Client: The target is a CENP-V/GFA domain-containing protein from Dyella: MASIVKTIHQRSACACGASGTHIDGATVARFVCHCRICQSLYQQPWADVVVFRPGAITLSVPNELTFRQYRAFPALNRGVCAACGSPVAAFTPGASLIGLAFVPSRTFEHPEDLPPATQHIFYDSRVADVEDDLPKVSGYWPSERAVIGMIMRGLMAKPA

The starting design is a 63-residue minibinder: HRERDEEFVREMRKFWREVLEEAREAFREALRNGASSSRVRAVLRFLIKIMYEFQQALAEHNQ

Structure prediction before any mutation:
Amino acid sequence: MASIVKTIHQRSACACGASGTHIDGATVARFVCHCRICQSLYQQPWADVVVFRPGAITLSVPNELTFRQYRAFPALNRGVCAACGSPVAAFTPGASLIGLAFVPSRTFEHPEDLPPATQHIFYDSRVADVEDDLPKVSGYWPSERAVIGMIMRGLMAKPA
Amino acid sequence: HRERDEEFVREMRKFWREVLEEAREAFREALRNGASSSRVRAVLRFLIKIMYEFQQALAEHNQ
């Protein structure tokens, strides 16, 4: 059984190749978000996202990322490739006490090496049912609680 | 509306209580398993960040 917290050394990039990251660090969490922001931004029914500490992520140079905040709470600066429109990396704002980074699983060169996703969130906004055994969390507050729980456990756990 | 305001505060208090309960479980497990001080500090900082965002949400609600 693969650990949720796993050290990753690989690149990620949008399909067009203009924007990407170098990842060197442990995963904190992985989940599938069905919210409408993710649907619109990803042009998909959902977003499969891996969470890291920001120190694990170095943006490729050069890159075409444009950062934008799509909602006020919780705040997240989402980086989208200006050339192709694909999300590549998102970061919690500025000088917070602890930062987090969010990278779409589909952008990884070797997504098969990533730990498995553990939950679906904002499932009440889903486009279609998903047939798997993962917990499916609906509603704003329960979904936010699920994300916080996943992050706390990932930050606490030792990498496998 | 005052009814929605009261429900909003009630939901936020429930959310926070549940987060604290989950944090207590995580800390108890970490103590049993010998978690490093750096990992404990990271979780504490994350909880403080959530508290900060919580307080900002309450301040905005009261305006």
């Amino acid at each position: 059984m693969a650990s949720i917290v796993k050290t990753i050394h690989q690149r990620s990039a949008c399909a067009c190749g203009a924007s990407g990251t170098h990842i060197d660090g442990a995963t904190v969490a992985r989940f599938v978000c069905h919210c409408r922001i993710c649907q619109s931004l990803y042009q998909q029914p959902w977003a499969d996202v891996v969470v890291f500490r920001p120190g694990a992520i170095t943006l490729s140079v050069p890159n075409e990322l444009t950062f934008r905040q799509y909602r006020a709470f919780p705040a997240l600066n989402r980086g989208v490739c200006a050339a192709c429109g694909s999300p590549v990396a998102a970061f919690t704002p500025g000088a917070s006490l602890i930062g987090l980074a969010f990278v779409p699983s589909r952008t990884f060169e070797h997504p098969e090496d990533l730990p498995p996703a553990t939950q679906h969130i904002f499932y009440d906004s889903r486009v279609a049912d998903v047939e798997d055994d993962l917990p499916k969390v609906s509603g704003y507050w329960p979904s936010e609680r699920a994300v916080i729980g996943m992050i706390m456990r990932g930050l606490m756990a030792k990498p496998a | 509306h005052r009814e929605r305001d009261e429900e909003f505060v009630r939901e936020m208090r429930k959310f926070w209580r549940e987060v604290l309960e989950e944090a207590r479980e995580a800390f108890r497990e970490a103590l049993r398993n010998g978690a490093s001080s750096s990992r404990v500090r990271a979780v504490l900082r994350f909880l403080i960040k959530i508290m900060y965002e919580f307080q900002q949400a309450l301040a905005e609600h009261n305006q």

Where do they meet?

Consultant: Two binder helices lie against a helical stretch of the target bearing W141, R145, I148, M152 and M156. The second also reaches target loops around F73, L97 and K158. All structures and binding effects here are computed, not measured. Each trial alters the baseline, the best binder so far.

Client: Does A35D weaken the binder's hold on the target?

Consultant: No, the predicted hold is about the same. A35, in the loop between the binder's helices, rests on target M156. Aspartate trades that contact for a salt bridge with target K158, and the exchange may simply balance out. Alanine stays.

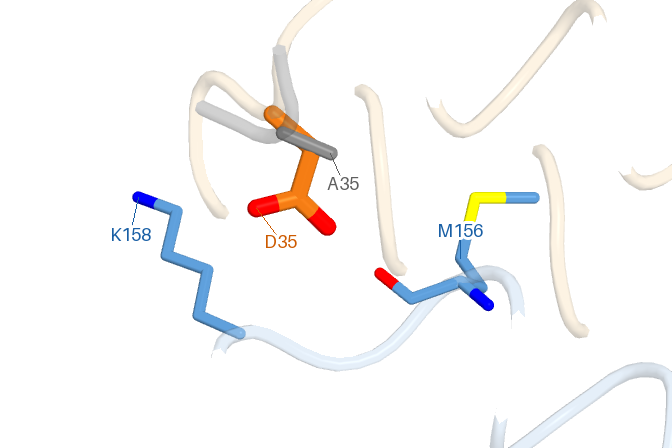
A35D beside target M156 and K158, with the old side chain gray, the new one orange and target residues blue. In every panel, a dashed line is a polar contact in that particular model; only those that persist from model to model count as bonds in the text.

Client: Would the F46Y variant bind less well than the baseline?

Consultant: No, it is predicted to bind better, and becomes the baseline. F46, on the second helix, nestles among target I98, L100, I148, I151, M152 and L155. Tyrosine keeps an aromatic ring against that same hydrophobic patch, and binder E11 now touches target W141. No hydrogen bond to the target appears for the added hydroxyl, so the source of the gain is unclear.

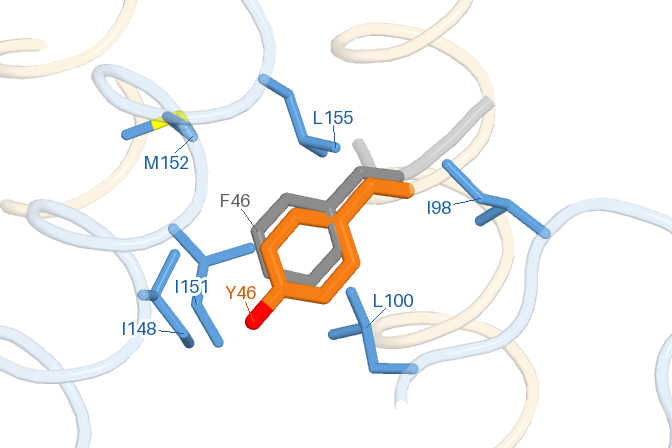
F46Y among target I98, L100, I148, I151, M152 and L155.

Client: Briefly: R45M+L47M+E53D and binding?

Consultant: The changes impair predicted binding and are dropped. On the binder's second helix, R45 lies against target L97 and I98, L47 meets target M152, and E53 grazes target F73 and P93. The variant has no reliably placed complex, so its contacts are unknown and no single change can be blamed.

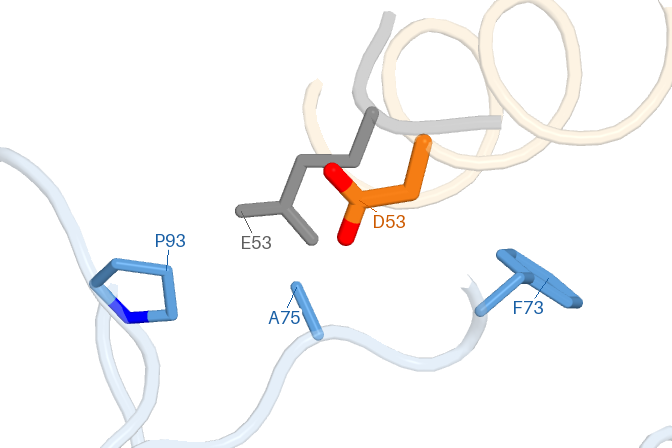
E53D near target F73, A75 and P93.

Client: Is E18W an upgrade?

Consultant: No, a large predicted downgrade. E18, on the first helix, lies along target R145 and forms a salt bridge with it. Tryptophan removes the negative charge and adds a bulky ring. Either could be costly, though the variant's position on the target is too uncertain to tell. Glutamate stays.

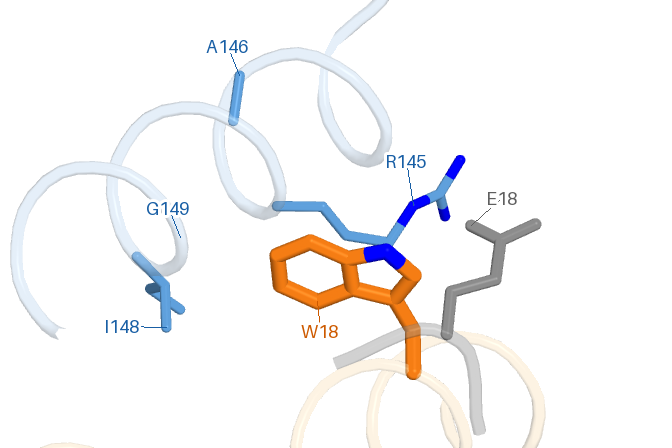
E18W near target R145, A146, I148 and G149.

Client: Rate A23G as a change to binding.

Consultant: Harmful, most likely, going by the prediction. The methyl group of A23, on the first helix, sits against target M152, whereas glycine hardly reaches it. Losing that small hydrophobic contact is a plausible cause, and glycine can also loosen a helix. The baseline stands.

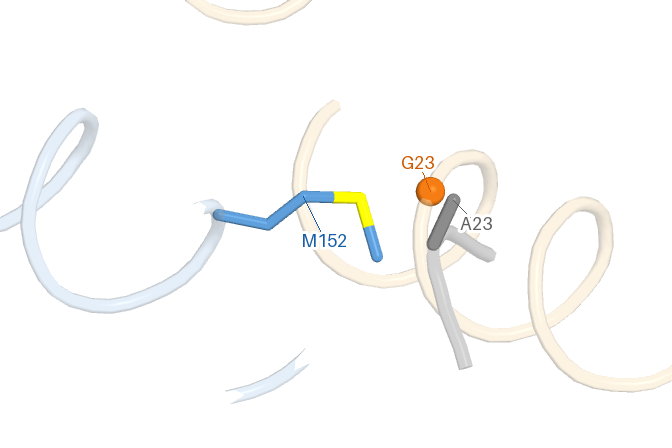
A23G beside target M152.

Client: What is the expected effect of A30G?

Consultant: It is expected to enhance binding greatly, and is carried forward. A30, late in the first helix, touches target M156, which glycine only brushes. Meanwhile binder V40 gains contact with M156, and binder E11 loses target W141. Removing the methyl may let the helices settle differently around M156, but the contacts do not explain so large a gain.

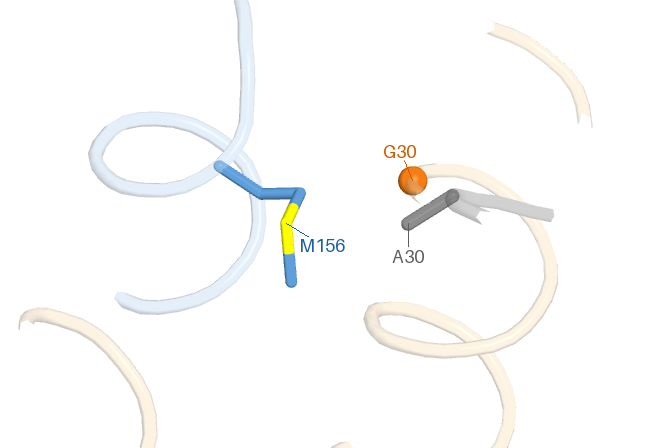
A30G beside target M156.

Client: Does E22R reduce how well the binder holds on?

Consultant: Yes, the modelled hold is reduced. E22, on the first helix, forms salt bridges with target R145 and R153 and touches target G149. Arginine still touches G149, but loses the bridges and brings its positive charge close to R145. Repulsion in place of attraction probably accounts for the drop, and the change is discarded.

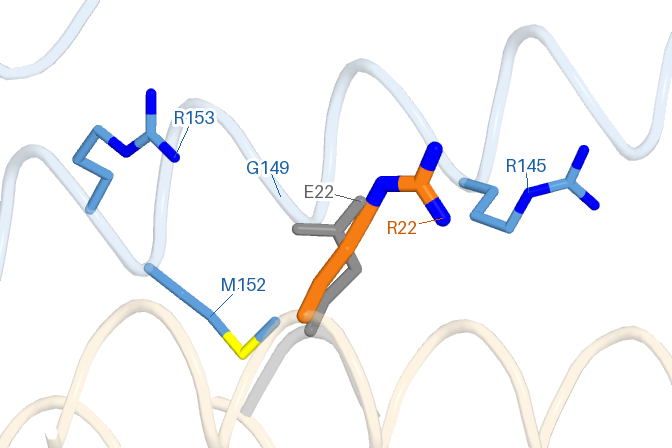
E22R near target R145, G149, M152 and R153.

Client: Would the E22D variant bind less well than the baseline?

Consultant: No, it is predicted to bind better, and is kept. Aspartate retains the salt bridge to target R145 while giving up target R153 and G149, and binder E11 regains target W141. Together with the arginine result, this suggests that a negative charge facing R145 is what matters. Why the shorter acid does better is not evident from its contacts.

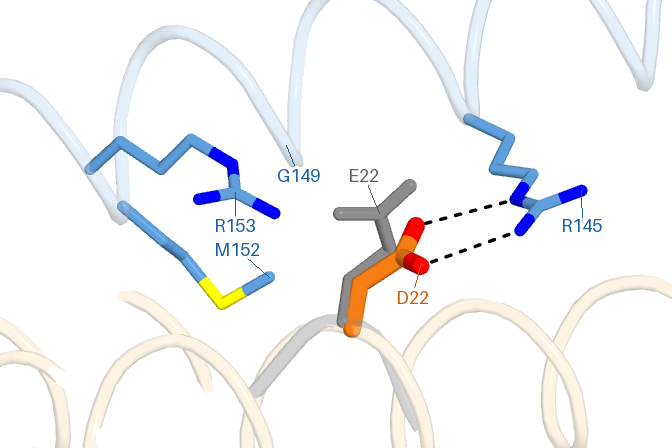
E22D near target R145, G149, M152 and R153.

Client: Briefly: E11K and binding?

Consultant: Essentially no predicted effect, so E11 remains. Early in the first helix, glutamate and lysine both lie against target W141, presumably through the carbon stretch of their side chains, whatever the charge at the tip. Binder R45 loses contact with target L97 at no apparent cost.

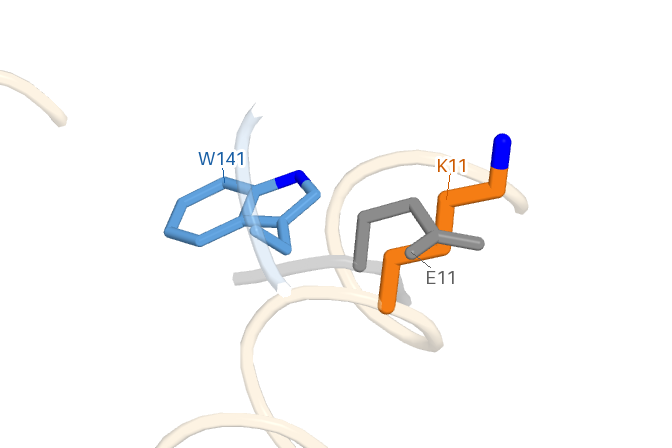
E11K beside target W141.

Client: Is V40M+K49S+E53Q an upgrade?

Consultant: Yes, a predicted upgrade, and the new baseline includes all three second-helix changes. M40 touches target M156, as valine does. K49 lies against target T92, L97 and I98, while the smaller serine instead hydrogen-bonds to the L97 backbone. Q53 keeps glutamate's contact with target F73 and adds a hydrogen bond to the backbone of target A75. Neutral polar groups can suit exposed loop backbone, but the changes arrive together, so none can take the credit alone.

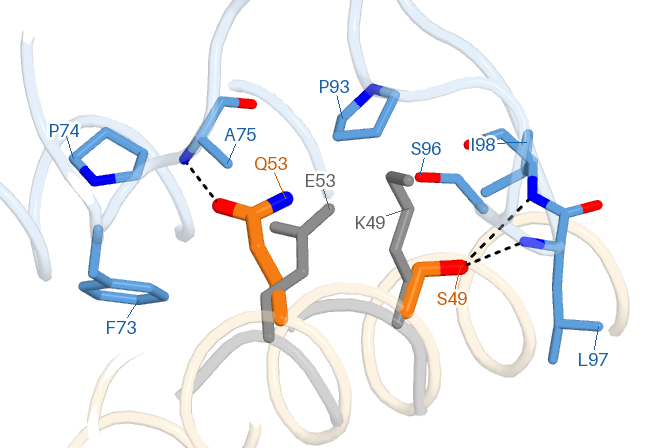
K49S+E53Q against the target loops carrying F73, A75, L97 and I98.

Client: Rate A57T as a change to binding.

Consultant: Most likely harmful, as modelled, so it is not kept. A57, far along the second helix, touches target A72, whereas threonine meets target F73 instead. Its larger, branched side chain may fit less neatly against this loop, and it is also less at home in a helix.

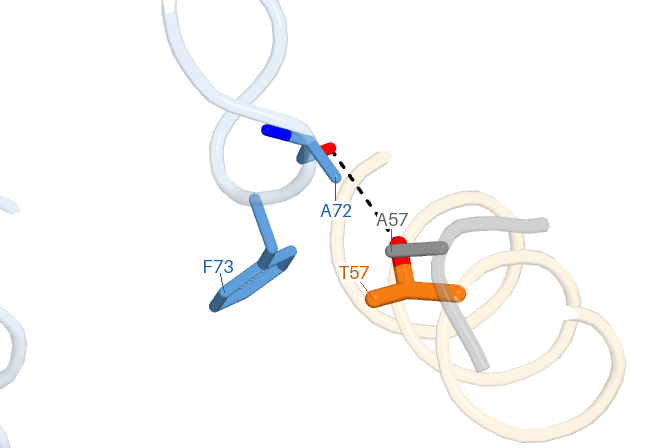
A57T beside target A72 and F73.

Client: What is the expected effect of A35I?

Consultant: It is expected to diminish binding, so A35 stays. Though larger than alanine, isoleucine makes only a glancing contact with target M156. Binder M40 also loses M156, and binder E11 loses its hydrogen bond to target W141. Since aspartate is tolerated here on an earlier baseline, the trouble may be branched hydrophobic bulk shifting the loop.

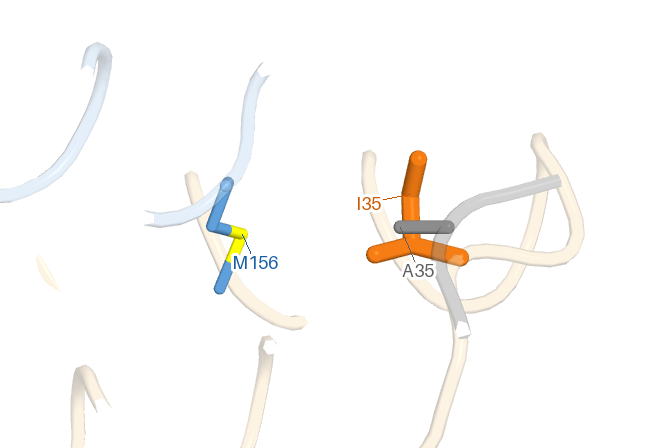
A35I beside target M156.

Client: Does E11M loosen the binder's hold?

Consultant: No, the computed hold is much the same. In the current baseline, E11 both lies against target W141 and hydrogen-bonds to it. Methionine keeps only the packing, which suggests that the bond adds little or that a more hydrophobic contact makes up for it. The baseline is unchanged.

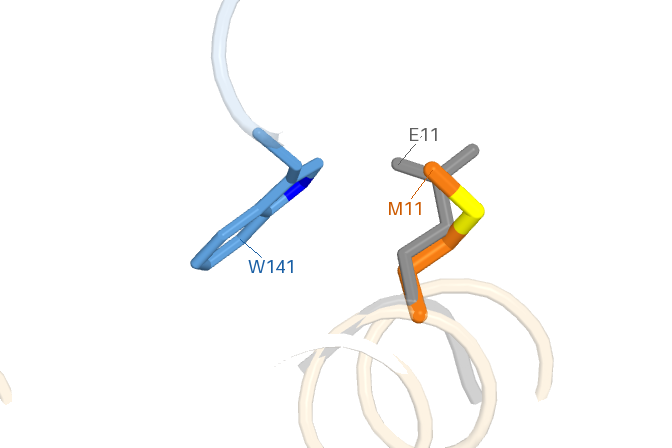
E11M beside target W141.

Client: Would E11K, made on this baseline, bind less well?

Consultant: No, it is predicted to bind about as well, and is not adopted. This time lysine removes the hydrogen bond to target W141, yet still rests against the ring. Acidic, basic and nonpolar side chains all fare alike here, so the bond looks dispensable.

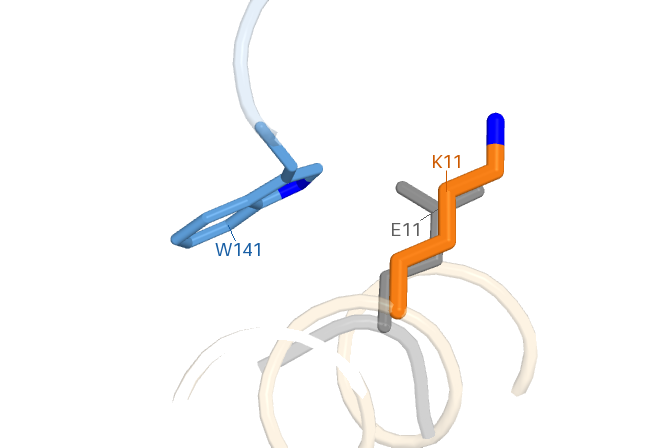
E11K beside target W141.

Client: Briefly: M12F+V19Y+R39W and binding?

Consultant: The set severely impairs predicted binding and is discarded. On the first helix, M12 touches target W141, and V19 meets target R145 and I148. On the second, R39 runs along target M156, A157 and K158. Putting aromatic rings in all these places could crowd the interface, but no dependable bound arrangement emerges, and the effects cannot be separated.

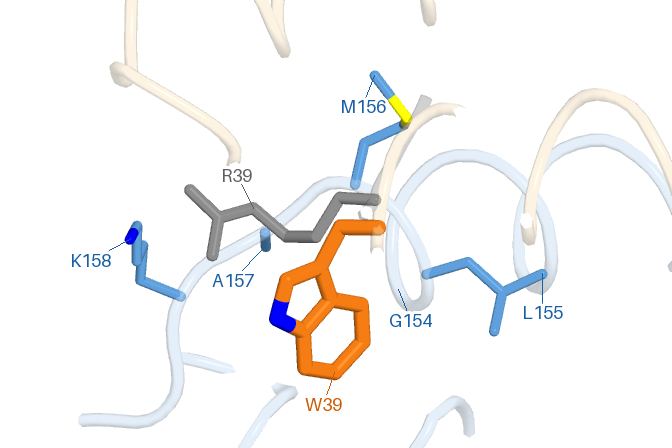
R39W near target L155, M156, A157 and K158.

Client: Is V43L an upgrade?

Consultant: No, a predicted downgrade. V43, on the second helix, fits against target M152, L155 and M156. Leucine loses L155, and binder F27 and A35 both lose M156. The longer side chain may push the surfaces apart where valine lets its neighbours close in, so valine stays.

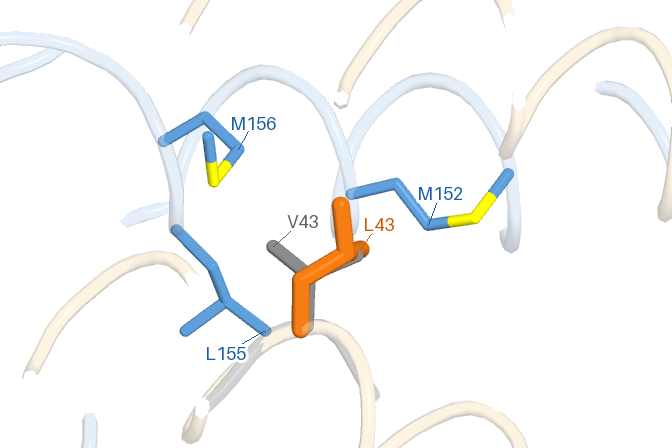
V43L against target M152, L155 and M156.

Client: Which design is best overall?

Consultant: The one carrying E22D+A30G+V40M+F46Y+K49S+E53Q, predicted to bind far better than the start, with a confidently modelled interface. Its sequence is: HRERDEEFVREMRKFWREVLEDAREAFREGLRNGASSSRMRAVLRYLISIMYQFQQALAEHNQ

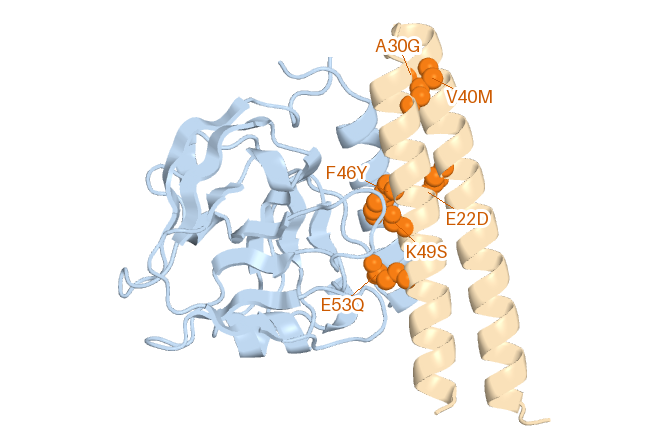
The whole final complex, with the target pale blue, the binder pale orange and side chains that differ from the start as orange spheres.

Client: What does this target want from a binder?

Consultant: The predictions favor close hydrophobic cover of its helical face. Binder Y46 sits in the patch between target I98 and L155, where tyrosine outdoes phenylalanine. Binder F15 spans target W141 to I148, though no trial tests it. Around target M152 and M156, binder side chains need the right size: alanine over glycine at 23, glycine over alanine at 30, valine over leucine at 43, and alanine over isoleucine at 35.

Target R145 appears to want acidic partners, with glutamate at binder position 18 and aspartate at 22. At the target loops, the predictions favor binder S49 and Q53, which hydrogen-bond to backbone, though only as a set with M40, and a small alanine at 57. Binder position 11 is tolerant.

They disfavor a positive charge facing R145, tryptophan at 18, extra hydrophobic bulk at 35 or 43, and aromatic rings at 12, 19 and 39 together.